Mutating a nanobody against RNA 2',3'-cyclic phosphodiesterase

The target is an RNA 2',3'-cyclic phosphodiesterase from the Parcubacteria group.

Target sequence: MMHRIFIAINLPEDIKKQLIGYQKKIEGLFQPPVPIRWTHKDNLHITLEFLGNLSDDEVAKVCRDTEEFAKNHEPFTITLDKISYGPSNKIPPRMVWVSGPKITELNLIPHITLGRIKMWEFRQIDPEERPQINEDVNLIFEVISIEVMESALKKGGPNYTILESCPLQNL

Starting nanobody, numbered sequentially rather than by an antibody scheme: EVQLVESGGGLVQAGGSLRLSCAASGSIFRVYGMGWYRQAPGKQRVVVASINRGGDTYYSNSVKGRFTISRDNAKNTVYLQMNSLKPEDTAVYYCWLKLLLGREYWGQGTQVTVSS

The two are predicted to dock like this:
């Protein structure tokens, strides 16, 4: 059996609630119909590594590797400071996301996808008429675990399941 | 638990060749990078050669054209073919492995000594 797997950081509930508020704020910049498919609150996350389709045996190995990583790392803080179109190298853009400074513990720039652009509808908006999205934010939270996630397509979009939650350790 | 075991070091005359190998053992999902570093007495450990999952290689300028790195993904083993050896190649050579989420593992080291 094949499983679509990624490794992620889940968000505290108060951070998710704030992000939903920002989705509404950004939605208000567009004329209906809004050309953005918003990420459901329960699907908001930071992806650390996308692994694709894995067998049961490979999933077991990923869980063990992720546990080993977590055992050797302490909890750390993530800051998110800007909402913009993304990714920065695509014209037209593909999504609206929130990002922040590089996480030194993971050597990666954090991103949370707030919504995916409906490309056909978005391209119908003249480029000069497309809203600018440059929202400064200040979202700060502690990461205490790393999650091995499974993605399945369901009615209404993707459904994410935690296969294993791997606690970080105070060393 | 991942463990790395190097072999193939030793004493060789200048101009000679050696082949290092390093086998990774343990439950390993995916090896993202493998390579060799070396440390001469009183010096910092520095990269010699590496190979990523896609087969792309890197060589330090001091070994380029003389050394060849390769990997056997089925055996989680990396090899370093060292040709045209020089006294300045004398060092402890360390196997290096990069796994999921950037985790790194190091071998115990194997001594390579190149006599004049």

All structures and binding outcomes here are computed predictions, and none comes from an experiment.

1. Tyr32His + Leu100Trp + Arg103Gln. In the starting nanobody, the current lead, CDR1 Tyr32 hydrogen-bonds to target Glu49. In CDR3, Leu100 rests against target Ile7, Glu49, Leu51 and Asp65, while Arg103 forms a salt bridge with Asp65 and touches target Glu68 and Phe69. Swapping in these mutations is predicted to leave a much weaker binder. No reliable pose emerges. Tryptophan may be too bulky, and glutamine gives up a charge pair, but the effects cannot be separated.

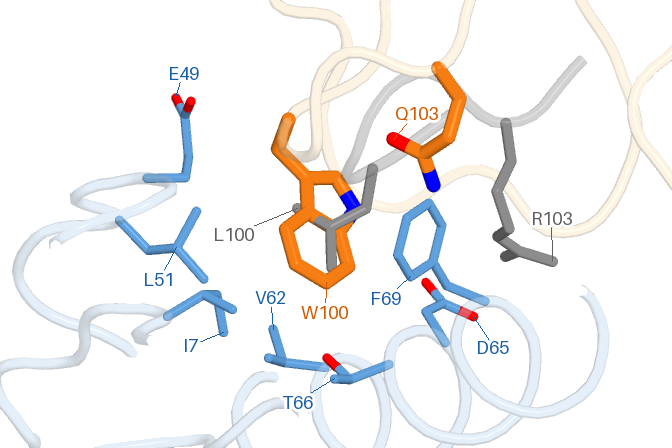
Leu100Trp and Arg103Gln, with old side chains gray, new ones orange and target residues, including Ile7, Leu51, Asp65 and Phe69, blue. Each close-up shows one of several predicted models, with close polar atoms joined by dashes; the text counts only contacts that most of the models share.

2. Phe29Gly + Arg103Gln. CDR1 Phe29 lies against target Leu51, Leu54, Glu58, Lys61 and Val62 and makes a backbone hydrogen bond to Asp65, the target's partner for binder Arg103. Against the current lead, the variant is predicted to bind far more weakly. It finds no definite placement, plausibly because it sheds both a large hydrophobic side chain and a salt bridge.

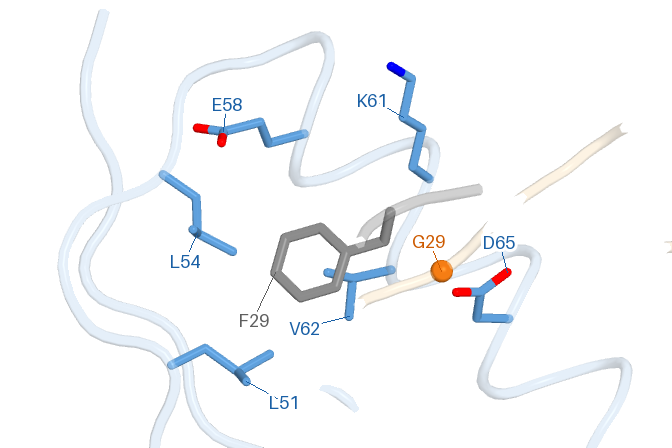
Phe29Gly laid onto the earlier pose, beside target Leu51, Leu54, Lys61 and Val62.

3. Phe29Pro + Arg103Gln. These again replace the ring on the target's Leu51, Leu54 and Val62 patch and the arginine at target Asp65. The computed effect on binding is strongly unfavorable, and the pose is unresolved. Proline offers less surface than phenylalanine and may distort CDR1, though Arg103Gln could also be responsible.

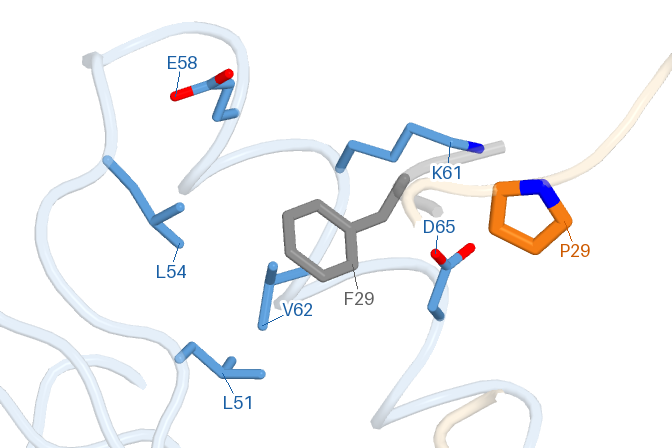
Phe29Pro near target Leu51, Leu54, Val62 and Asp65.

4. Phe29Ser + Lys98Arg. Phe29 covers that same hydrophobic patch, while CDR3 Lys98 has no lasting target contact. Introducing the pair is expected to weaken binding greatly. No dependable complex forms even with binder Arg103 retained, which suggests that a small polar serine cannot stand in for the ring.

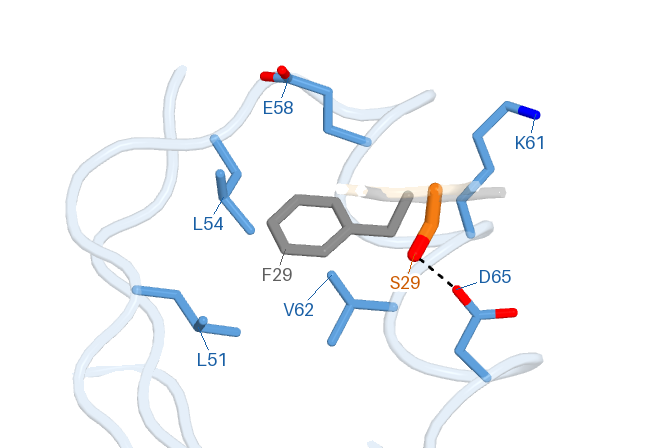
Phe29Ser facing target Leu51, Leu54, Glu58 and Val62.

5. Phe29His + Asn52Asp + Gly54Asp. Phe29 occupies the patch, and neither CDR2 residue steadily touches the target. Compared with the current lead, the variant binds far more weakly in the model and has no settled pose. Histidine is more polar than phenylalanine, and the added aspartates may be repelled by an acidic site.

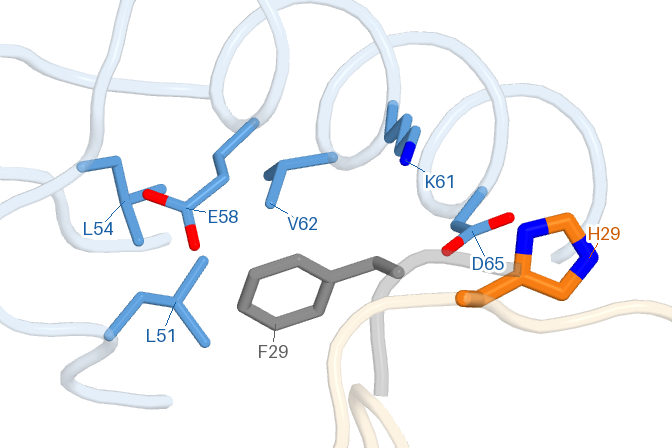
Phe29His alongside target Leu51, Leu54, Glu58 and Asp65.

6. Phe29His + Arg30Phe + Gly102Asn. Phe29 holds the patch, its neighbor Arg30 only grazes target Leu51 and Leu54, and CDR3 Gly102 makes no regular contact. The predicted effect is favorable, and this design becomes the current lead. The pose shifts: Phe30 meets target Leu54, Lys61, Val62 and Asp65, while His29 moves to target Arg64 and Asp65. Asn102 hydrogen-bonds to the backbone of target Leu106 and Asn107. Binder Arg53 gains packing against target Glu58, although binder Ser27 and Tyr32 lose their hydrogen bonds. Phe30 probably takes over the hydrophobic role while Asn102 adds an anchor, but neither is tested alone.

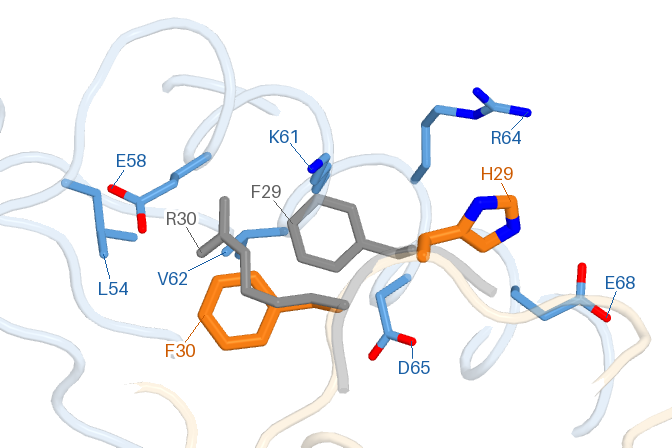
Phe29His and Arg30Phe, with the old binder laid onto the new pose, near target Leu54, Val62, Arg64 and Asp65.

7. Arg53Lys + Leu99Ile + Leu100Phe. CDR2 Arg53 forms a salt bridge with target Glu58. In CDR3, Leu99 brushes target Asp65, and Leu100 contacts target Ile7, Leu51, Val62 and Asp65. These swaps are predicted to give a much weaker binder, with no clear pose. Each keeps its chemical class, so altered reach, branching or bulk may be the cause.

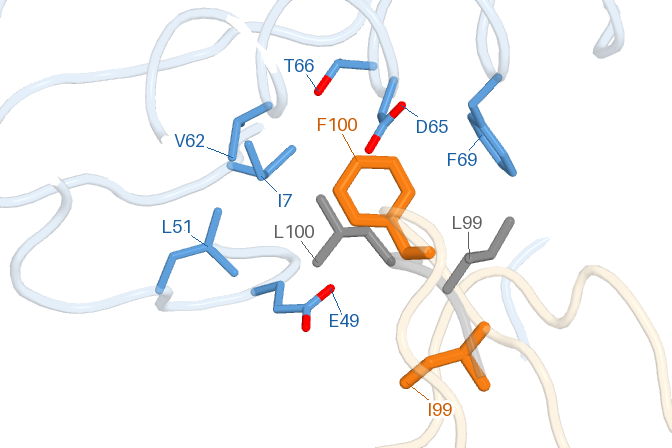
Leu100Phe and Leu99Ile near target Ile7, Leu51, Val62 and Asp65.

8. Asn102Glu. Asn102 hydrogen-bonds to the target's loop backbone at Leu106 and Asn107. Relative to the current lead, modelled binding is far weaker, and the nanobody cannot be placed reliably. This single mutation accounts for the loss. Glutamate is longer, charged and unable to donate a side-chain hydrogen bond, so it probably suits the loop poorly.

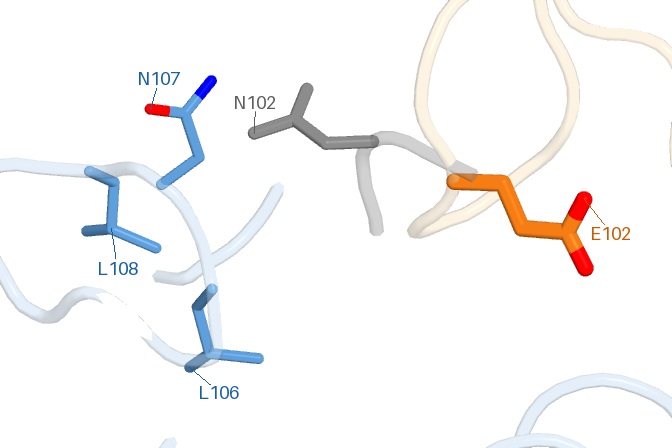
Asn102Glu beside target Leu106, Asn107 and Leu108.

9. Tyr32Phe + Leu101Ala + Arg103Ser. Tyr32 leans on target Glu49. CDR3 Leu101 sits among target Ile7, Leu48 and Phe69, with a backbone hydrogen bond to Glu49, and Arg103 engages target Asp65 and Phe69. The computed effect is strongly unfavorable, leaving no defined complex. Shortening both CDR3 side chains likely removes hydrophobic burial and charge pairing together.

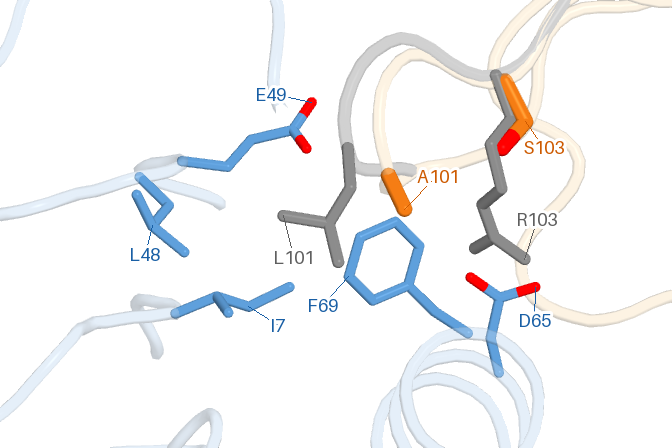
Leu101Ala and Arg103Ser laid onto the earlier pose, with target Ile7, Leu48, Asp65 and Phe69.

10. Phe30Trp + Leu99Tyr. Phe30 contacts target Leu54, Lys61, Val62 and Asp65, the last of which binder Leu99 just reaches. Swapping in both is predicted to leave an about equally good binder, so the current lead stays. Trp30 covers target Leu51, Leu54, Glu58 and Val62. Binder Tyr99, His29 and the Trp30 backbone hydrogen-bond to target Asp65, but binder Arg103 loses its salt bridge there. The gains and losses may cancel.

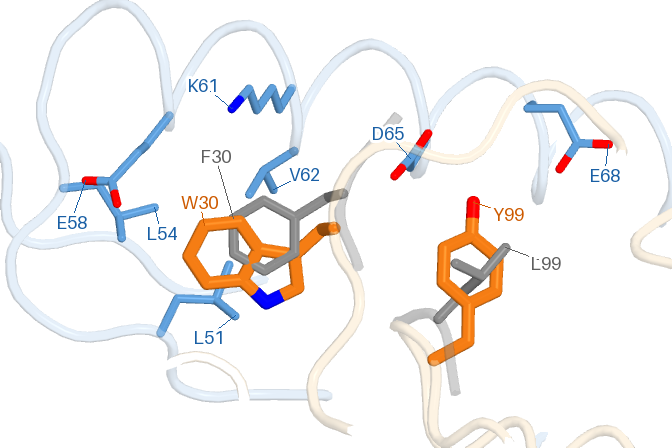
Phe30Trp and Leu99Tyr with target Leu51, Leu54, Val62 and Asp65.

11. Ser27Asn + Phe30Asp + Leu101Val. CDR1 Ser27 touches target Glu68, Phe30 covers target Leu54 and Val62, and Leu101 meets target Ile7, Leu48 and Phe69. Against the current lead, the variant is expected to bind far more weakly. No convincing pose appears. Aspartate would put charge on a hydrophobic patch flanked by acids, and valine may lack leucine's reach.

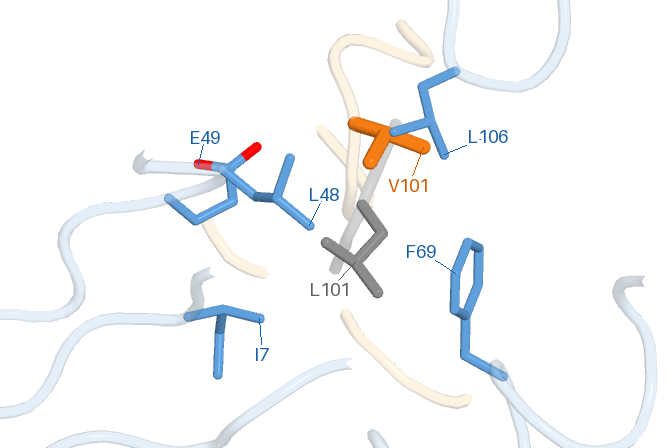
Leu101Val near target Ile7, Leu48 and Phe69.

12. Tyr32Ile. Tyr32 rests against target Glu49, having lost its hydrogen bond in design 6. The predicted effect is favorable, and Ile32 joins the current lead. Isoleucine only skims target Glu49 and Leu51, and binder Arg53 stops packing against target Glu58 while keeping the salt bridge. The gain belongs to this mutation, but the contacts do not explain it.

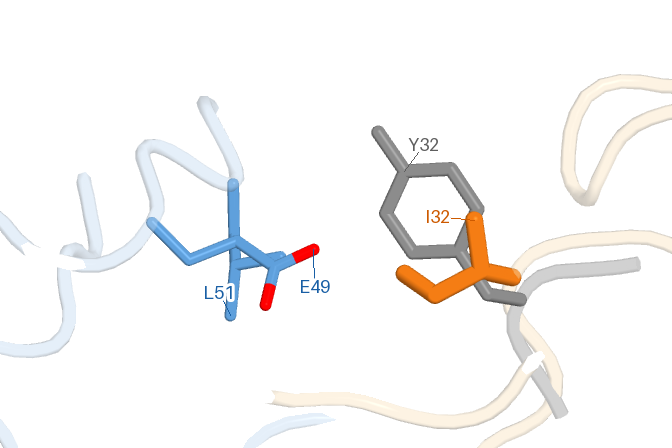
Tyr32Ile beside target Glu49 and Leu51.

13. His29Tyr + Leu100Pro. His29 lies on target Arg64 and Asp65, and Leu100 on target Ile7, Leu51, Val62 and Asp65. Introducing both is predicted to make a stronger binder, which becomes the current lead. Tyr29 keeps histidine's contacts and extends along the target helix to Glu68. Pro100 touches only target Asp65, which binder Phe30 now leaves. Wider helix coverage or a stiffer CDR3 may outweigh the lost packing.

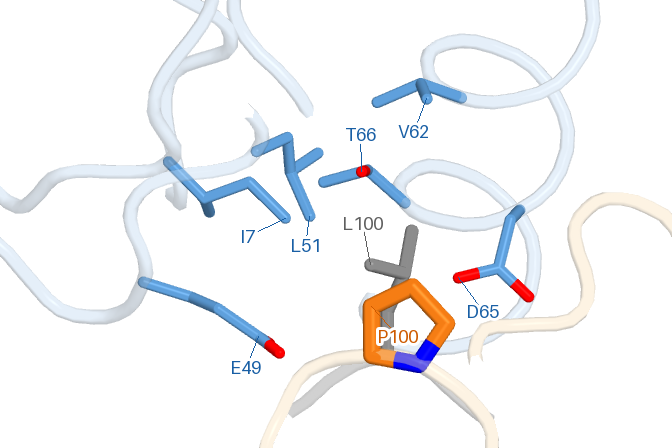
Leu100Pro with target Ile7, Leu51, Val62 and Asp65.

14. Tyr29Arg + Pro100Leu + Arg103Gln. Tyr29 spans target Arg64, Asp65 and Glu68, while binder Pro100 touches Asp65 and binder Arg103 pairs with its charge. The variant is modelled to bind more weakly than the current lead. Arg29 forms a salt bridge with target Glu68 but leaves target Arg64, Leu100 regains its earlier contacts, and Gln103 keeps only target Phe69. The added contacts apparently fail to make up for some combination of the lost ring, rigidity and Asp65 salt bridge.

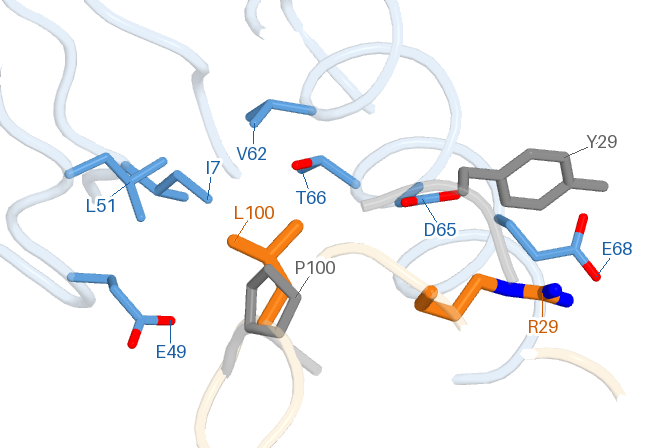
Pro100Leu and Tyr29Arg near target Ile7, Leu51, Asp65 and Glu68.

15. Asn102Phe + Arg103Asn. Asn102 holds the backbone of target Leu106 and Asn107, and Arg103 engages target Asp65 and Phe69. The computed effect is strongly unfavorable. In a shifted pose, Phe102 meets target Leu48, Glu49, Phe69 and Leu106, and binder Lys98 pairs with target Glu49. Asn103 has no steady partner, and binder Tyr29 leaves target Arg64 and Asp65. The new packing seems a poor exchange for the polar anchors.

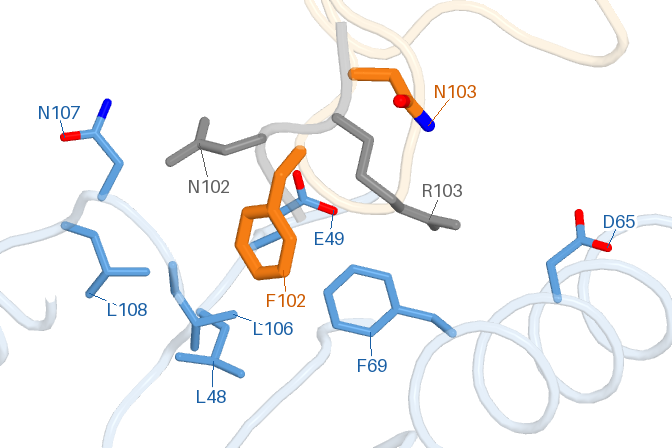
Asn102Phe and Arg103Asn with target Leu48, Asp65, Phe69 and Leu106.

16. Tyr29Glu + Arg53Gln + Asn102Leu. Tyr29 lies along the target helix, Arg53 pairs with target Glu58, and Asn102 bonds to the target loop. These swaps are expected to leave a much weaker binder. The nanobody moves, with Glu29 touching target Lys61 but close to the like-charged Asp65. Gln53 merely grazes the target's Asn53, Leu102 contacts target Glu49, Leu106 and Leu108, and binder Phe30 leaves target Lys61 and Val62. Repulsion and lost polar links probably both contribute.

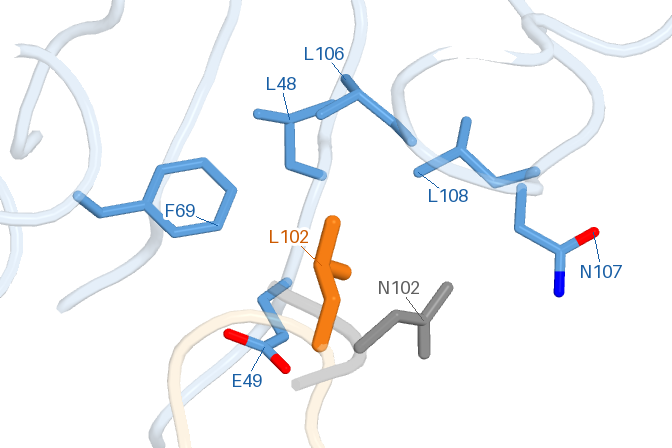
Asn102Leu beside target Glu49, Leu106, Asn107 and Leu108.

17. Phe30Trp + Leu101Gln + Asn102Thr. Phe30 covers target Leu51, Leu54, Lys61 and Val62, Leu101 sits among target Ile7, Leu48 and Phe69, and Asn102 holds the target loop. Versus the current lead, predicted binding is far weaker. The pose changes, carrying Trp30 to target Ile7, Leu51, Thr66 and Phe69. Gln101 makes only glancing contacts, Thr102 makes no lasting ones, and binder Arg53 loses its salt bridge. Since design 10 tolerates Trp30, the CDR3 mutations are the likelier cause.

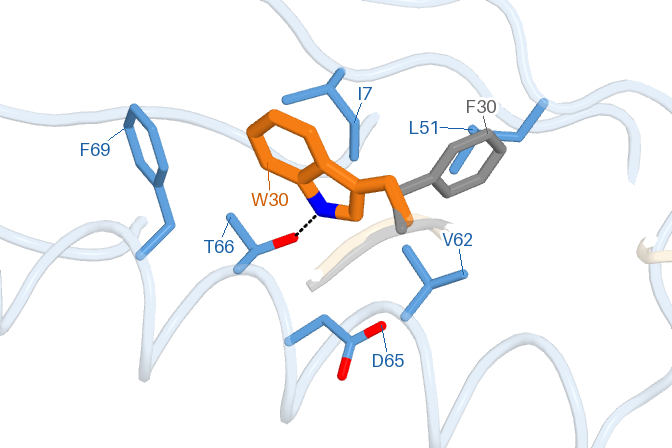
Phe30Trp, with the old binder laid onto the new pose, near target Ile7, Leu51, Thr66 and Phe69.

18. Ile32Pro + Leu101Ser. Ile32 lightly touches target Glu49 and Leu51, and Leu101 nestles against target Ile7, Leu48 and Phe69. The modelled effect is strongly unfavorable, with no trustworthy pose. Serine probably leaves that hydrophobic cluster uncovered, and proline may disturb the CDR1 backbone.

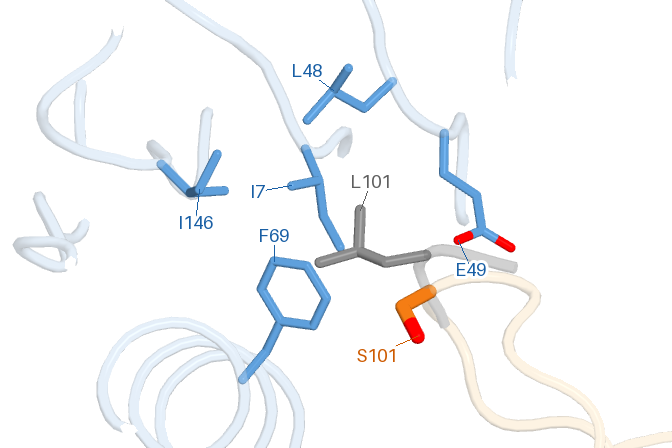
Leu101Ser laid onto the earlier pose, with target Ile7, Leu48, Phe69 and Ile146.

Design 13 is the best overall, carrying Phe29Tyr + Arg30Phe + Tyr32Ile + Leu100Pro + Gly102Asn. It is predicted to bind far better than the starting nanobody, through a well-defined interface.

Final sequence: EVQLVESGGGLVQAGGSLRLSCAASGSIYFVIGMGWYRQAPGKQRVVVASINRGGDTYYSNSVKGRFTISRDNAKNTVYLQMNSLKPEDTAVYYCWLKLPLNREYWGQGTQVTVSS

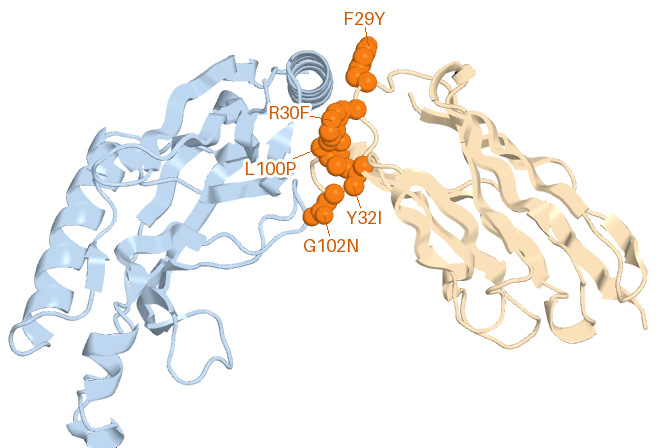
The final complex, with the target pale blue, the binder pale orange and side chains that differ from the start as orange spheres.

The predictions favor two hydrophobic anchors on the binder. One is an aromatic ring at position 30 over target Leu51, Leu54, Lys61 and Val62. The other is Leu101 against target Ile7, Leu48 and Phe69, with its backbone bonded to target Glu49.

Around these, they favor Asn102 for the backbone of target Leu106 and Asn107, and binder Arg53 and Arg103 opposite the target helix's Glu58 and Asp65. Binder Tyr29 lies along that helix, where binder Ser27 hydrogen-bonds to target Glu68. Tyr29 and Pro100 are favored as a pair, and isoleucine is preferred to tyrosine at binder position 32, so more contact does not always mean better predicted binding.

The predictions disfavor glutamate at binder position 102, other added acids near this acidic surface, a CDR1 without a hydrophobic ring on the patch, smaller or polar replacements for Leu101, and loss of Arg103. Only Tyr32Ile and Asn102Glu are tested alone, so the other preferences are inferred from combined mutations.